# Design review: a minibinder for a Bacillales acetyltransferase

The site on this acetyltransferase from Bacillales poses a mixed chemical problem. Charges of both signs sit among exposed backbone groups and small nonpolar patches, and a binder must compensate for the water it displaces from every polar group it covers.

Target sequence: MIIDNLESVKFRAAQRADLNFIAELESAPENAVFIQPWSIQKHELSLSNPDIRYFIIEAVPDDSPVGYIILAGLCSPHDSLELTRIVISRKGGGYGTAAFRLLKKWAFENVSANRLWLDVKTHNERAIYLYKKMGFTLEGTLRDCIKSGDTYESLHIMSLLRSEYD

Starting binder, 71 residues: MKVEELIEEAKRKGRVYVGFYDKDGNLVHILIKYLPNGKYVVLIHRITKREIEVQDMVVTEEELLKLEILQ

Computed backbone of the complex, before any changes:
Amino acid sequence: MIIDNLESVKFRAAQRADLNFIAELESAPENAVFIQPWSIQKHELSLSNPDIRYFIIEAVPDDSPVGYIILAGLCSPHDSLELTRIVISRKGGGYGTAAFRLLKKWAFENVSANRLWLDVKTHNERAIYLYKKMGFTLEGTLRDCIKSGDTYESLHIMSLLRSEYD
Amino acid sequence: MKVEELIEEAKRKGRVYVGFYDKDGNLVHILIKYLPNGKYVVLIHRITKREIEVQDMVVTEEELLKLEILQ
């Protein structure tokens, strides 16, 4: 039997019980250099916010958690959806590409967004490469917008439009 | 609130948002967006003491009129 879904992942709505997994993944050294960890309390408030969606990314077929996604702007009157976070716990298995294919389908088909956008630290070369590969366009750079210890970091703003999805 | 009124508002303004507590005291948020093809995006976010329930669907007007969560 040929399975209709050929993606190596699926999405599940996150629950409060998933927040320890999310917090641990954010704090892992390989991720913490690129994203600012949120407290459990901040995650709890966000999870309860109807403007925000949390997904757990699960590997197919064993359903093991391999990452998570946070989206914001579901209530936006401008149909502009922010990919606030996407973190993959197991690199190199194609899970990032698979997750983005599902995410684009959900954003443009189930939510009917016009724009899916993100920011990314300019030194996060792996993520920038993946976003370009997935069709995101660089819109601009927010220079020295984040203070990190005694240094400053910049963010690229990237986006994908509904017209580019079809 | 009557679902017919929500449909009218969504058609007129493109979208409507409703928030309420259901009979068990759970906080329910529903966003309805009217689409150019005549269908509706319905985003449901319900907070119970045990879990957070979400549904993100595209429905016809007939399906929207039958949605039980709109009471």

All structures and changes in binding described here are computed, and none has been measured.

The binder meets the target with four strands. On the first two, its R15 and K33 pair with target D79. On the third, its V41 and L43 touch target V111 and L74, while its H45 lies against target S48 and P50. On the fourth, its D56 pairs with target R53. Each substitution is made in the binder, on the working design, meaning the best one so far.

## 1. L43→D

Following L43→D, predicted binding is greatly reduced. Leucine on the third strand rests against target L74, whereas aspartate forms a salt bridge with target R53. Neither that pairing nor new contacts elsewhere make up the loss, perhaps because a charge is costly to bury in this nonpolar spot. The starting binder remains the working design.

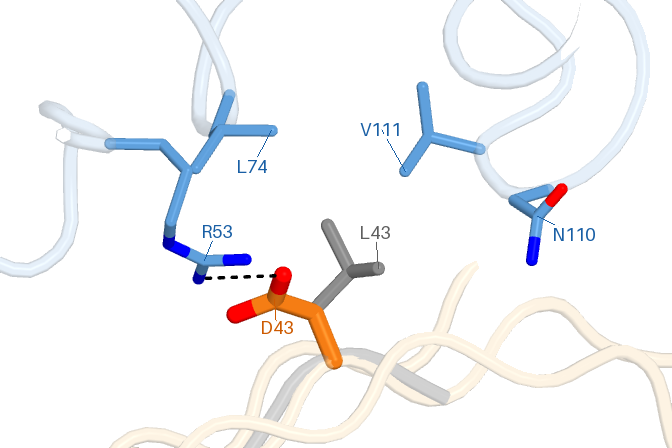
L43→D with target R53, L74, N110 and V111, showing the old side chain in gray, the new one in orange and target residues in blue. Here and below, any dashes link polar atoms that lie close in one sampled model; a bond that most other predictions lack is treated as absent in the text.

## 2. G19→A

In predicted binding, the G19→A design is essentially unchanged. Neither residue holds a lasting target contact from this first-strand position, so the added methyl group appears to offer the interface nothing. Glycine stays.

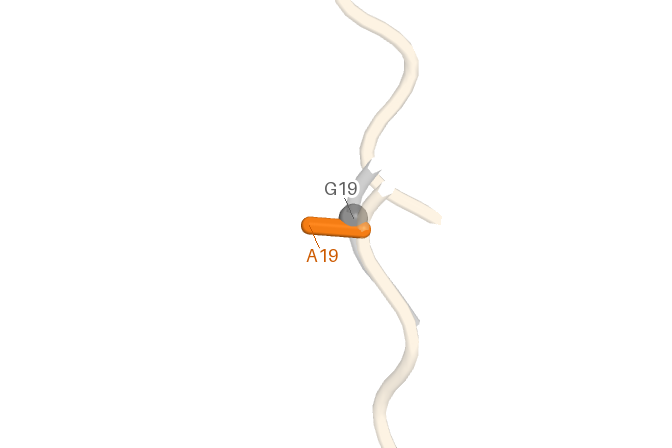
G19→A, with no target residue near enough to draw.

## 3. L35→R

The model suggests that L35→R leaves affinity about where it was. Leucine on the second strand only grazes target S112, while arginine makes a salt bridge with target D79. However, binder R15, K33 and H45 lose hydrogen bonds to the target backbone, which may cancel the gain. Leucine is retained.

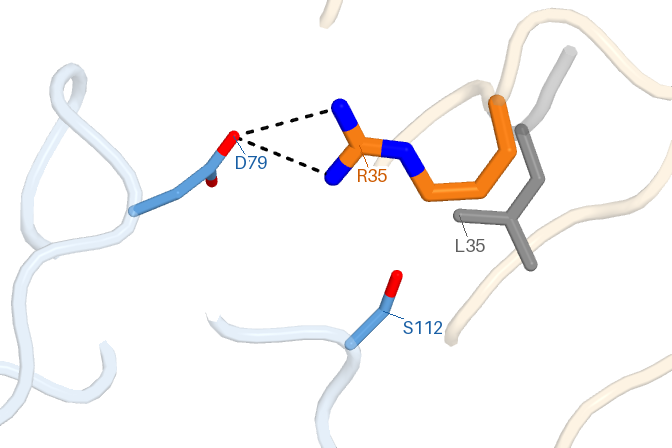
L35→R beside target D79 and S112.

## 4. K49→Q

There is reason to expect that K49→Q makes binding neither stronger nor weaker. Both side chains merely brush target R16 from a binder loop, so any repulsion relieved by removing the positive charge is probably small. Lysine stays.

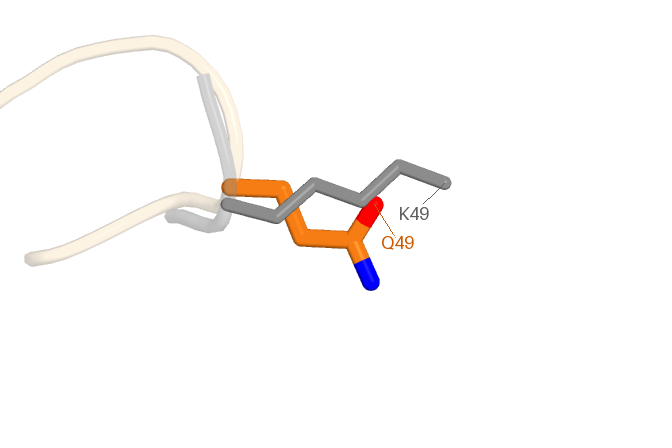
K49→Q, with no target residue within drawing range.

## 5. H45→D

The computed verdict on H45→D is that it destabilizes binding. Histidine on the third strand hydrogen-bonds to the backbone of target L47 and lies against target S48 and P50. Aspartate trades these for a salt bridge with target R53. Although other binder residues gain contacts with target P50 and R16, the exchange seems a poor one, and it is dropped.

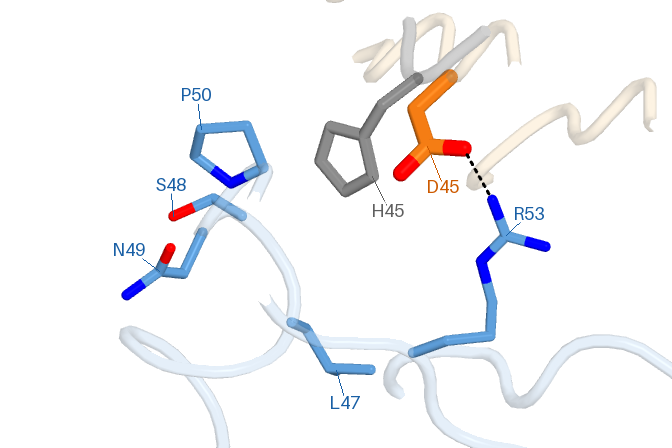
H45→D with target L47 through P50 and R53.

## 6. D56→N

After D56→N, predicted binding falls sharply. Aspartate on the fourth strand pairs with target R53, hydrogen-bonds to target W106 and makes a backbone hydrogen bond with target N110. The asparagine design cannot be placed reliably on the target. Since the two side chains are nearly the same size, the lost charge is the likeliest cause. Aspartate stays.

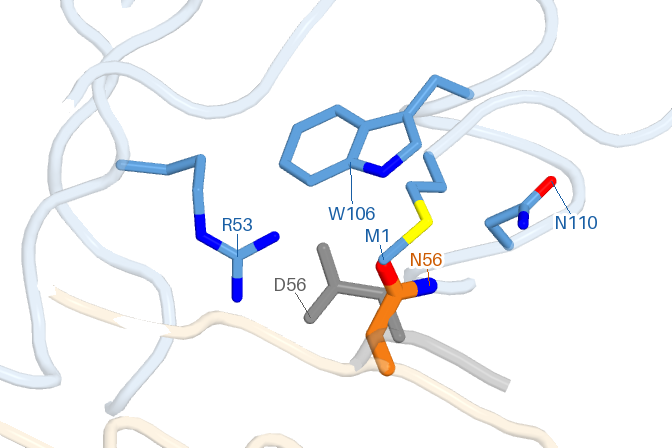
D56→N with target M1, R53, W106 and N110.

## 7. H45→I

As modelled, binding of the H45→I design is severely impaired. No dependable arrangement emerges to show what replaces histidine's contacts with target L47, S48 and P50. Isoleucine branches close to the backbone and may fit this surface poorly, while also giving up the hydrogen bond. The substitution is set aside.

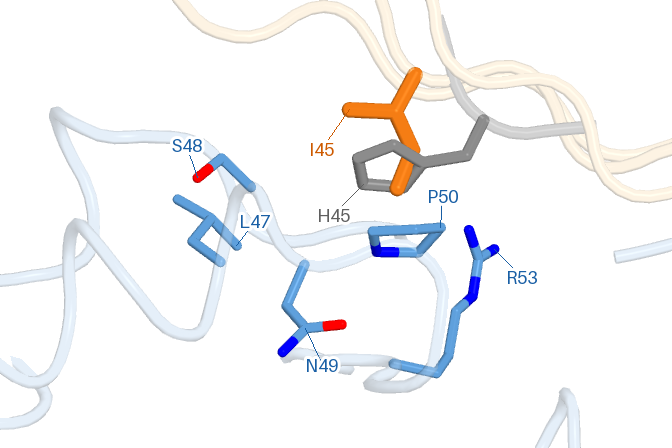
H45→I near target L47 through P50 and R53.

## 8. D56→W

The model suggests that D56→W leaves affinity far lower than before. The bound geometry is uncertain, but tryptophan cannot reproduce the salt bridge with target R53, and its bulk may crowd target W106. The working design keeps aspartate.

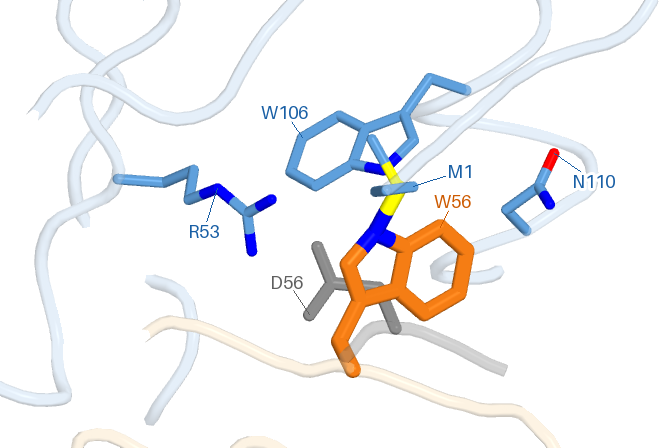
D56→W with target M1, R53, W106 and N110.

## 9. D56→L

D56→L is expected to make binding much weaker. Leucine has roughly aspartate's branched shape, but its side chain can neither pair with target R53 nor accept a hydrogen bond from target W106. The complex is again unresolved, and the three replacements together point to a need for the carboxylate, which stays.

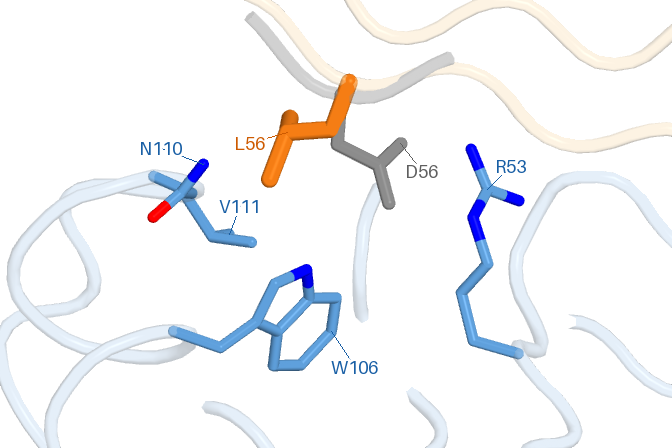
D56→L laid onto the earlier design's pose, with target R53, W106, N110 and V111.

## 10. I47→T

The prediction for I47→T is neutral for binding. Isoleucine on the third strand sits against target S48, whereas threonine only skims target S48 and R16. Binder H45 gains contact with target N49. Either that compensates or the original packing matters little. Isoleucine is retained.

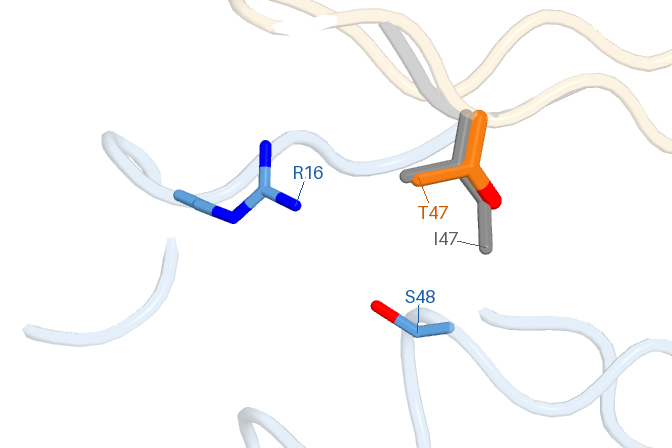
I47→T beside target R16 and S48.

## 11. K33→N

Following K33→N, modelled binding is greatly reduced. Lysine reaches from the second strand to pair with target D79 and donate hydrogen bonds to the backbone of target V111 and S112. The asparagine design has no trustworthy placement, plausibly because a short, neutral side chain cannot serve these partners. Lysine stays.

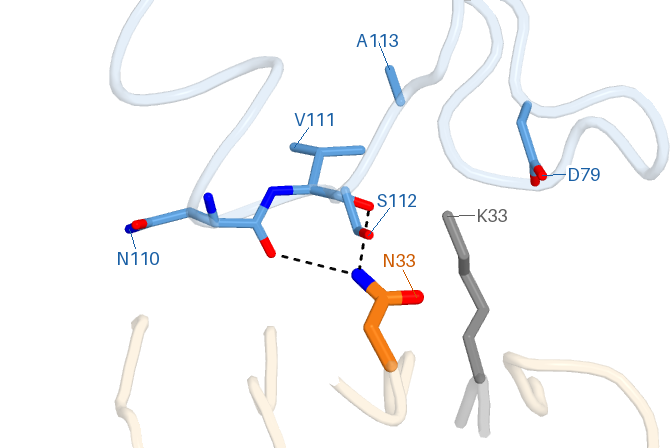
K33→N with target D79 and N110 through A113.

## 12. K33→W

In predicted binding, the K33→W design is heavily impaired. Its position on the target is also uncertain. A large aromatic surface apparently cannot stand in for a flexible chain delivering positive charge to target D79, so lysine is again retained.

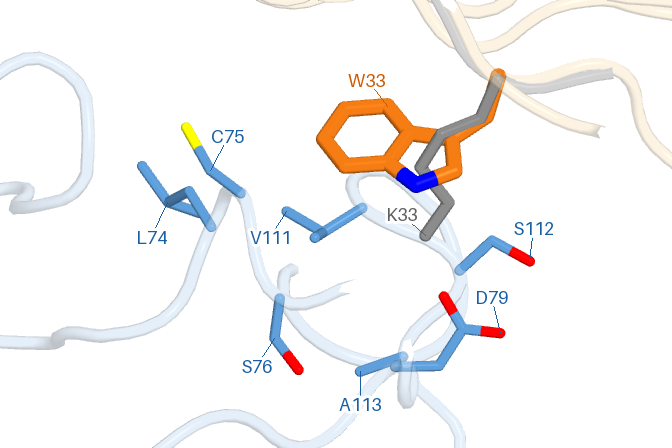
K33→W laid onto the earlier design's pose, with target L74 through S76, D79 and V111 through A113.

## 13. R15→S

The model puts affinity lower than before with R15→S. Arginine on the first strand pairs with target D79, lies against target P77 and hydrogen-bonds to the backbone of target S76. Serine keeps no lasting contact, presumably being too short to reach that loop. New packing between binder H45 and target N49 does not compensate, and arginine stays.

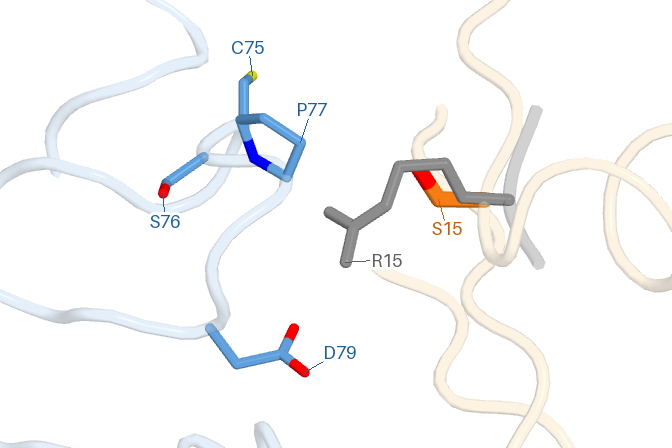
R15→S with target C75, S76, P77 and D79.

## 14. V58→T

There is reason to expect that V58→T makes binding stronger. Valine on the fourth strand rests against target N110, which threonine touches only lightly, so the contacts do not explain the gain. Threonine keeps the branching that suits a strand, and its hydroxyl may be better suited to polar surroundings. This becomes the working design.

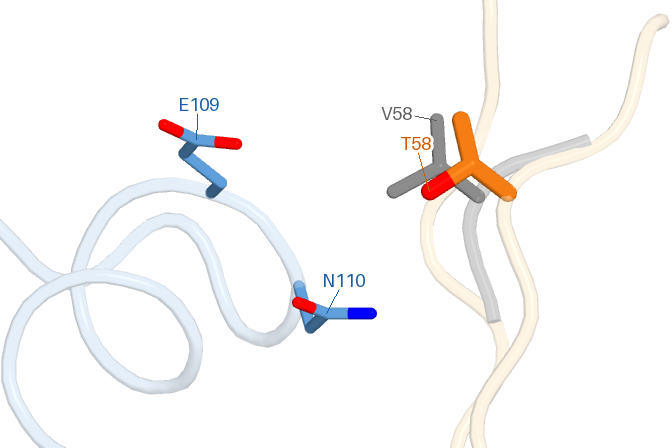
V58→T beside target E109 and N110.

## 15. K66→S

K66→S is computed to be neutral for binding. The position lies on the binder's second helix, where neither lysine nor serine keeps contact with the target. The substitution is not carried forward.

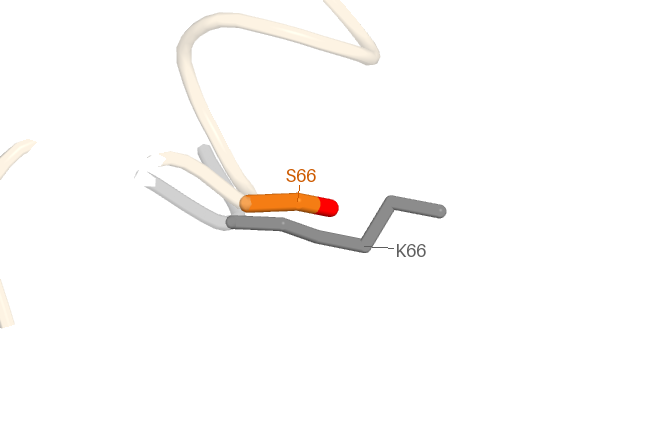
K66→S, with no target residue close enough to show.

## 16. M57→N

After M57→N, predicted binding is essentially unaltered. Methionine on the fourth strand has no persistent target contact, and asparagine just reaches target N110. Elsewhere, packing increases at target S112 and R53 but is lost at target C75, and hydrogen bonds to target S112 and W106 disappear. These shifts may balance out. Methionine stays.

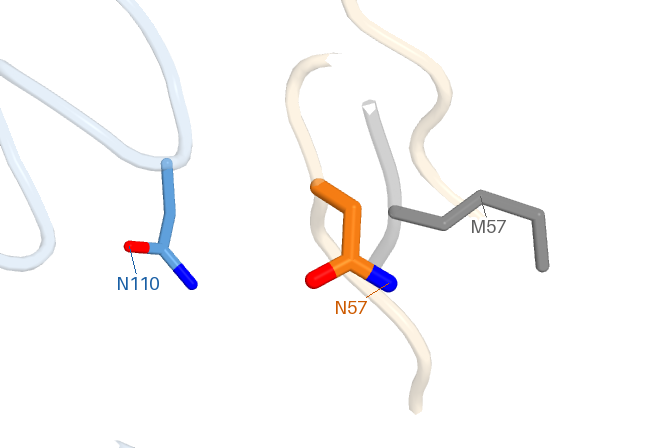
M57→N beside target N110.

## 17. H45→M

As modelled, binding of the H45→M design is improved. Methionine gives up the hydrogen bond to target L47 but lies across target S48, N49 and P50. Binder I52 also gains contact with target S48, while binder Y17 leaves target C75. Given the aspartate and isoleucine results, the benefit probably comes from a long, flexible chain that follows this surface, since nonpolar character alone is insufficient. M45 joins T58 in the working design.

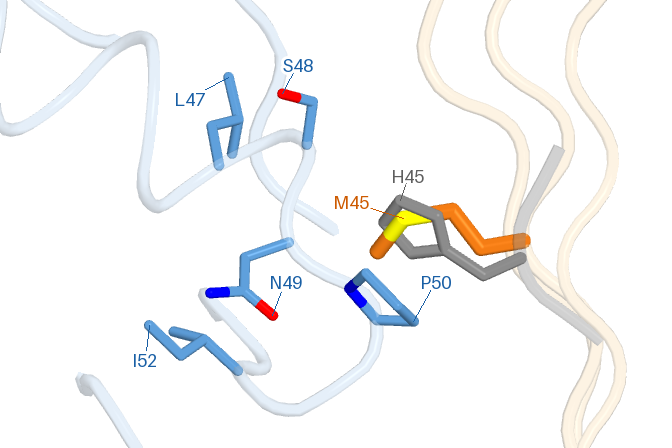
H45→M with target L47 through P50 and target I52.

## 18. M57→N

The model suggests that M57→N, now made alongside binder M45, leaves affinity about where it was. Asparagine hydrogen-bonds to target N110, where methionine has no steady partner. Other contacts appear too, but binder R15 loses its salt bridge and binder K33 its hydrogen bonds to the target backbone. Gains and losses seem to offset each other, and the substitution is not kept.

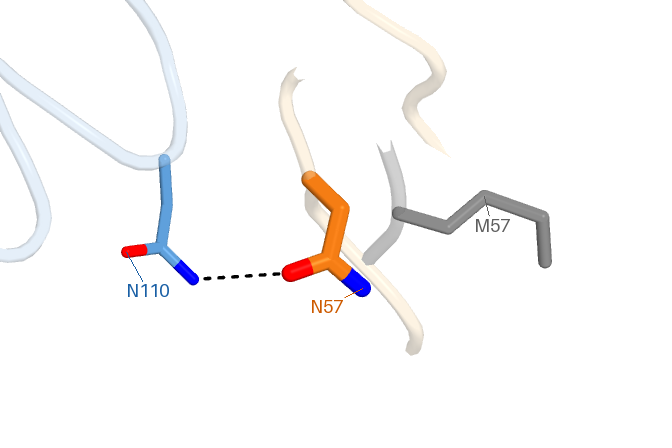
M57→N with target N110.

## 19. L43→I

L43→I is expected to make binding neither stronger nor weaker. Packing from this third-strand position shifts from target L74 to target V111, which binder D56 now also touches. Set against the aspartate result, this suggests that nonpolar character matters more here than exact shape. Leucine stays.

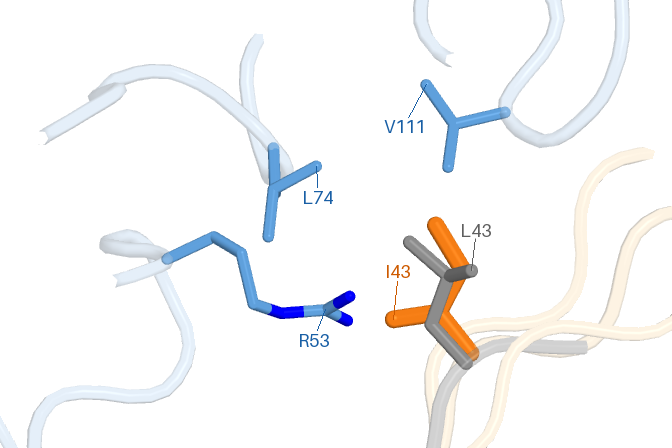
L43→I with target R53, L74 and V111.

## The resulting design

The best design overall is design 17, which carries V58→T and H45→M. It is predicted to bind better than the starting binder, and its interface is modelled with confidence.

Final sequence: MKVEELIEEAKRKGRVYVGFYDKDGNLVHILIKYLPNGKYVVLIMRITKREIEVQDMTVTEEELLKLEILQ

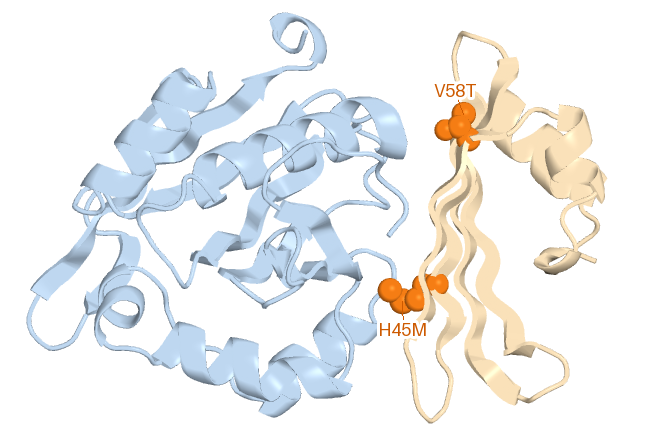
The whole final complex, with the target in pale blue, the binder in pale orange and the side chains that differ from the start as orange spheres.

## What this target wants from a binder

The predictions favor a charged anchor at each of two places: binder D56 against target R53 and W106, and binder K33 against target D79 and the nearby backbone. Every replacement tried at either brings a large predicted loss. Binder R15 adds a long, positive side chain along target S76, P77 and D79, and shortening it carries a smaller cost.

On the third strand, the predictions favor packing: leucine or isoleucine at binder position 43, and flexible methionine at 45 over target S48 to P50. Threonine is preferred to valine at binder position 58, for uncertain reasons. The final model also has backbone hydrogen bonds from binder T48 and K49 to target R16, and packing by binder H29, V41, I52 and V54, none of which any substitution isolates.

The changes to avoid in the binder are neutral replacements of the anchors, aspartate at 43 or 45, and isoleucine at 45. Those tried at 19, 35, 47, 49, 57 and 66 make little predicted difference. A new salt bridge or hydrogen bond does not by itself improve predicted binding here, and should be weighed against the contacts it displaces.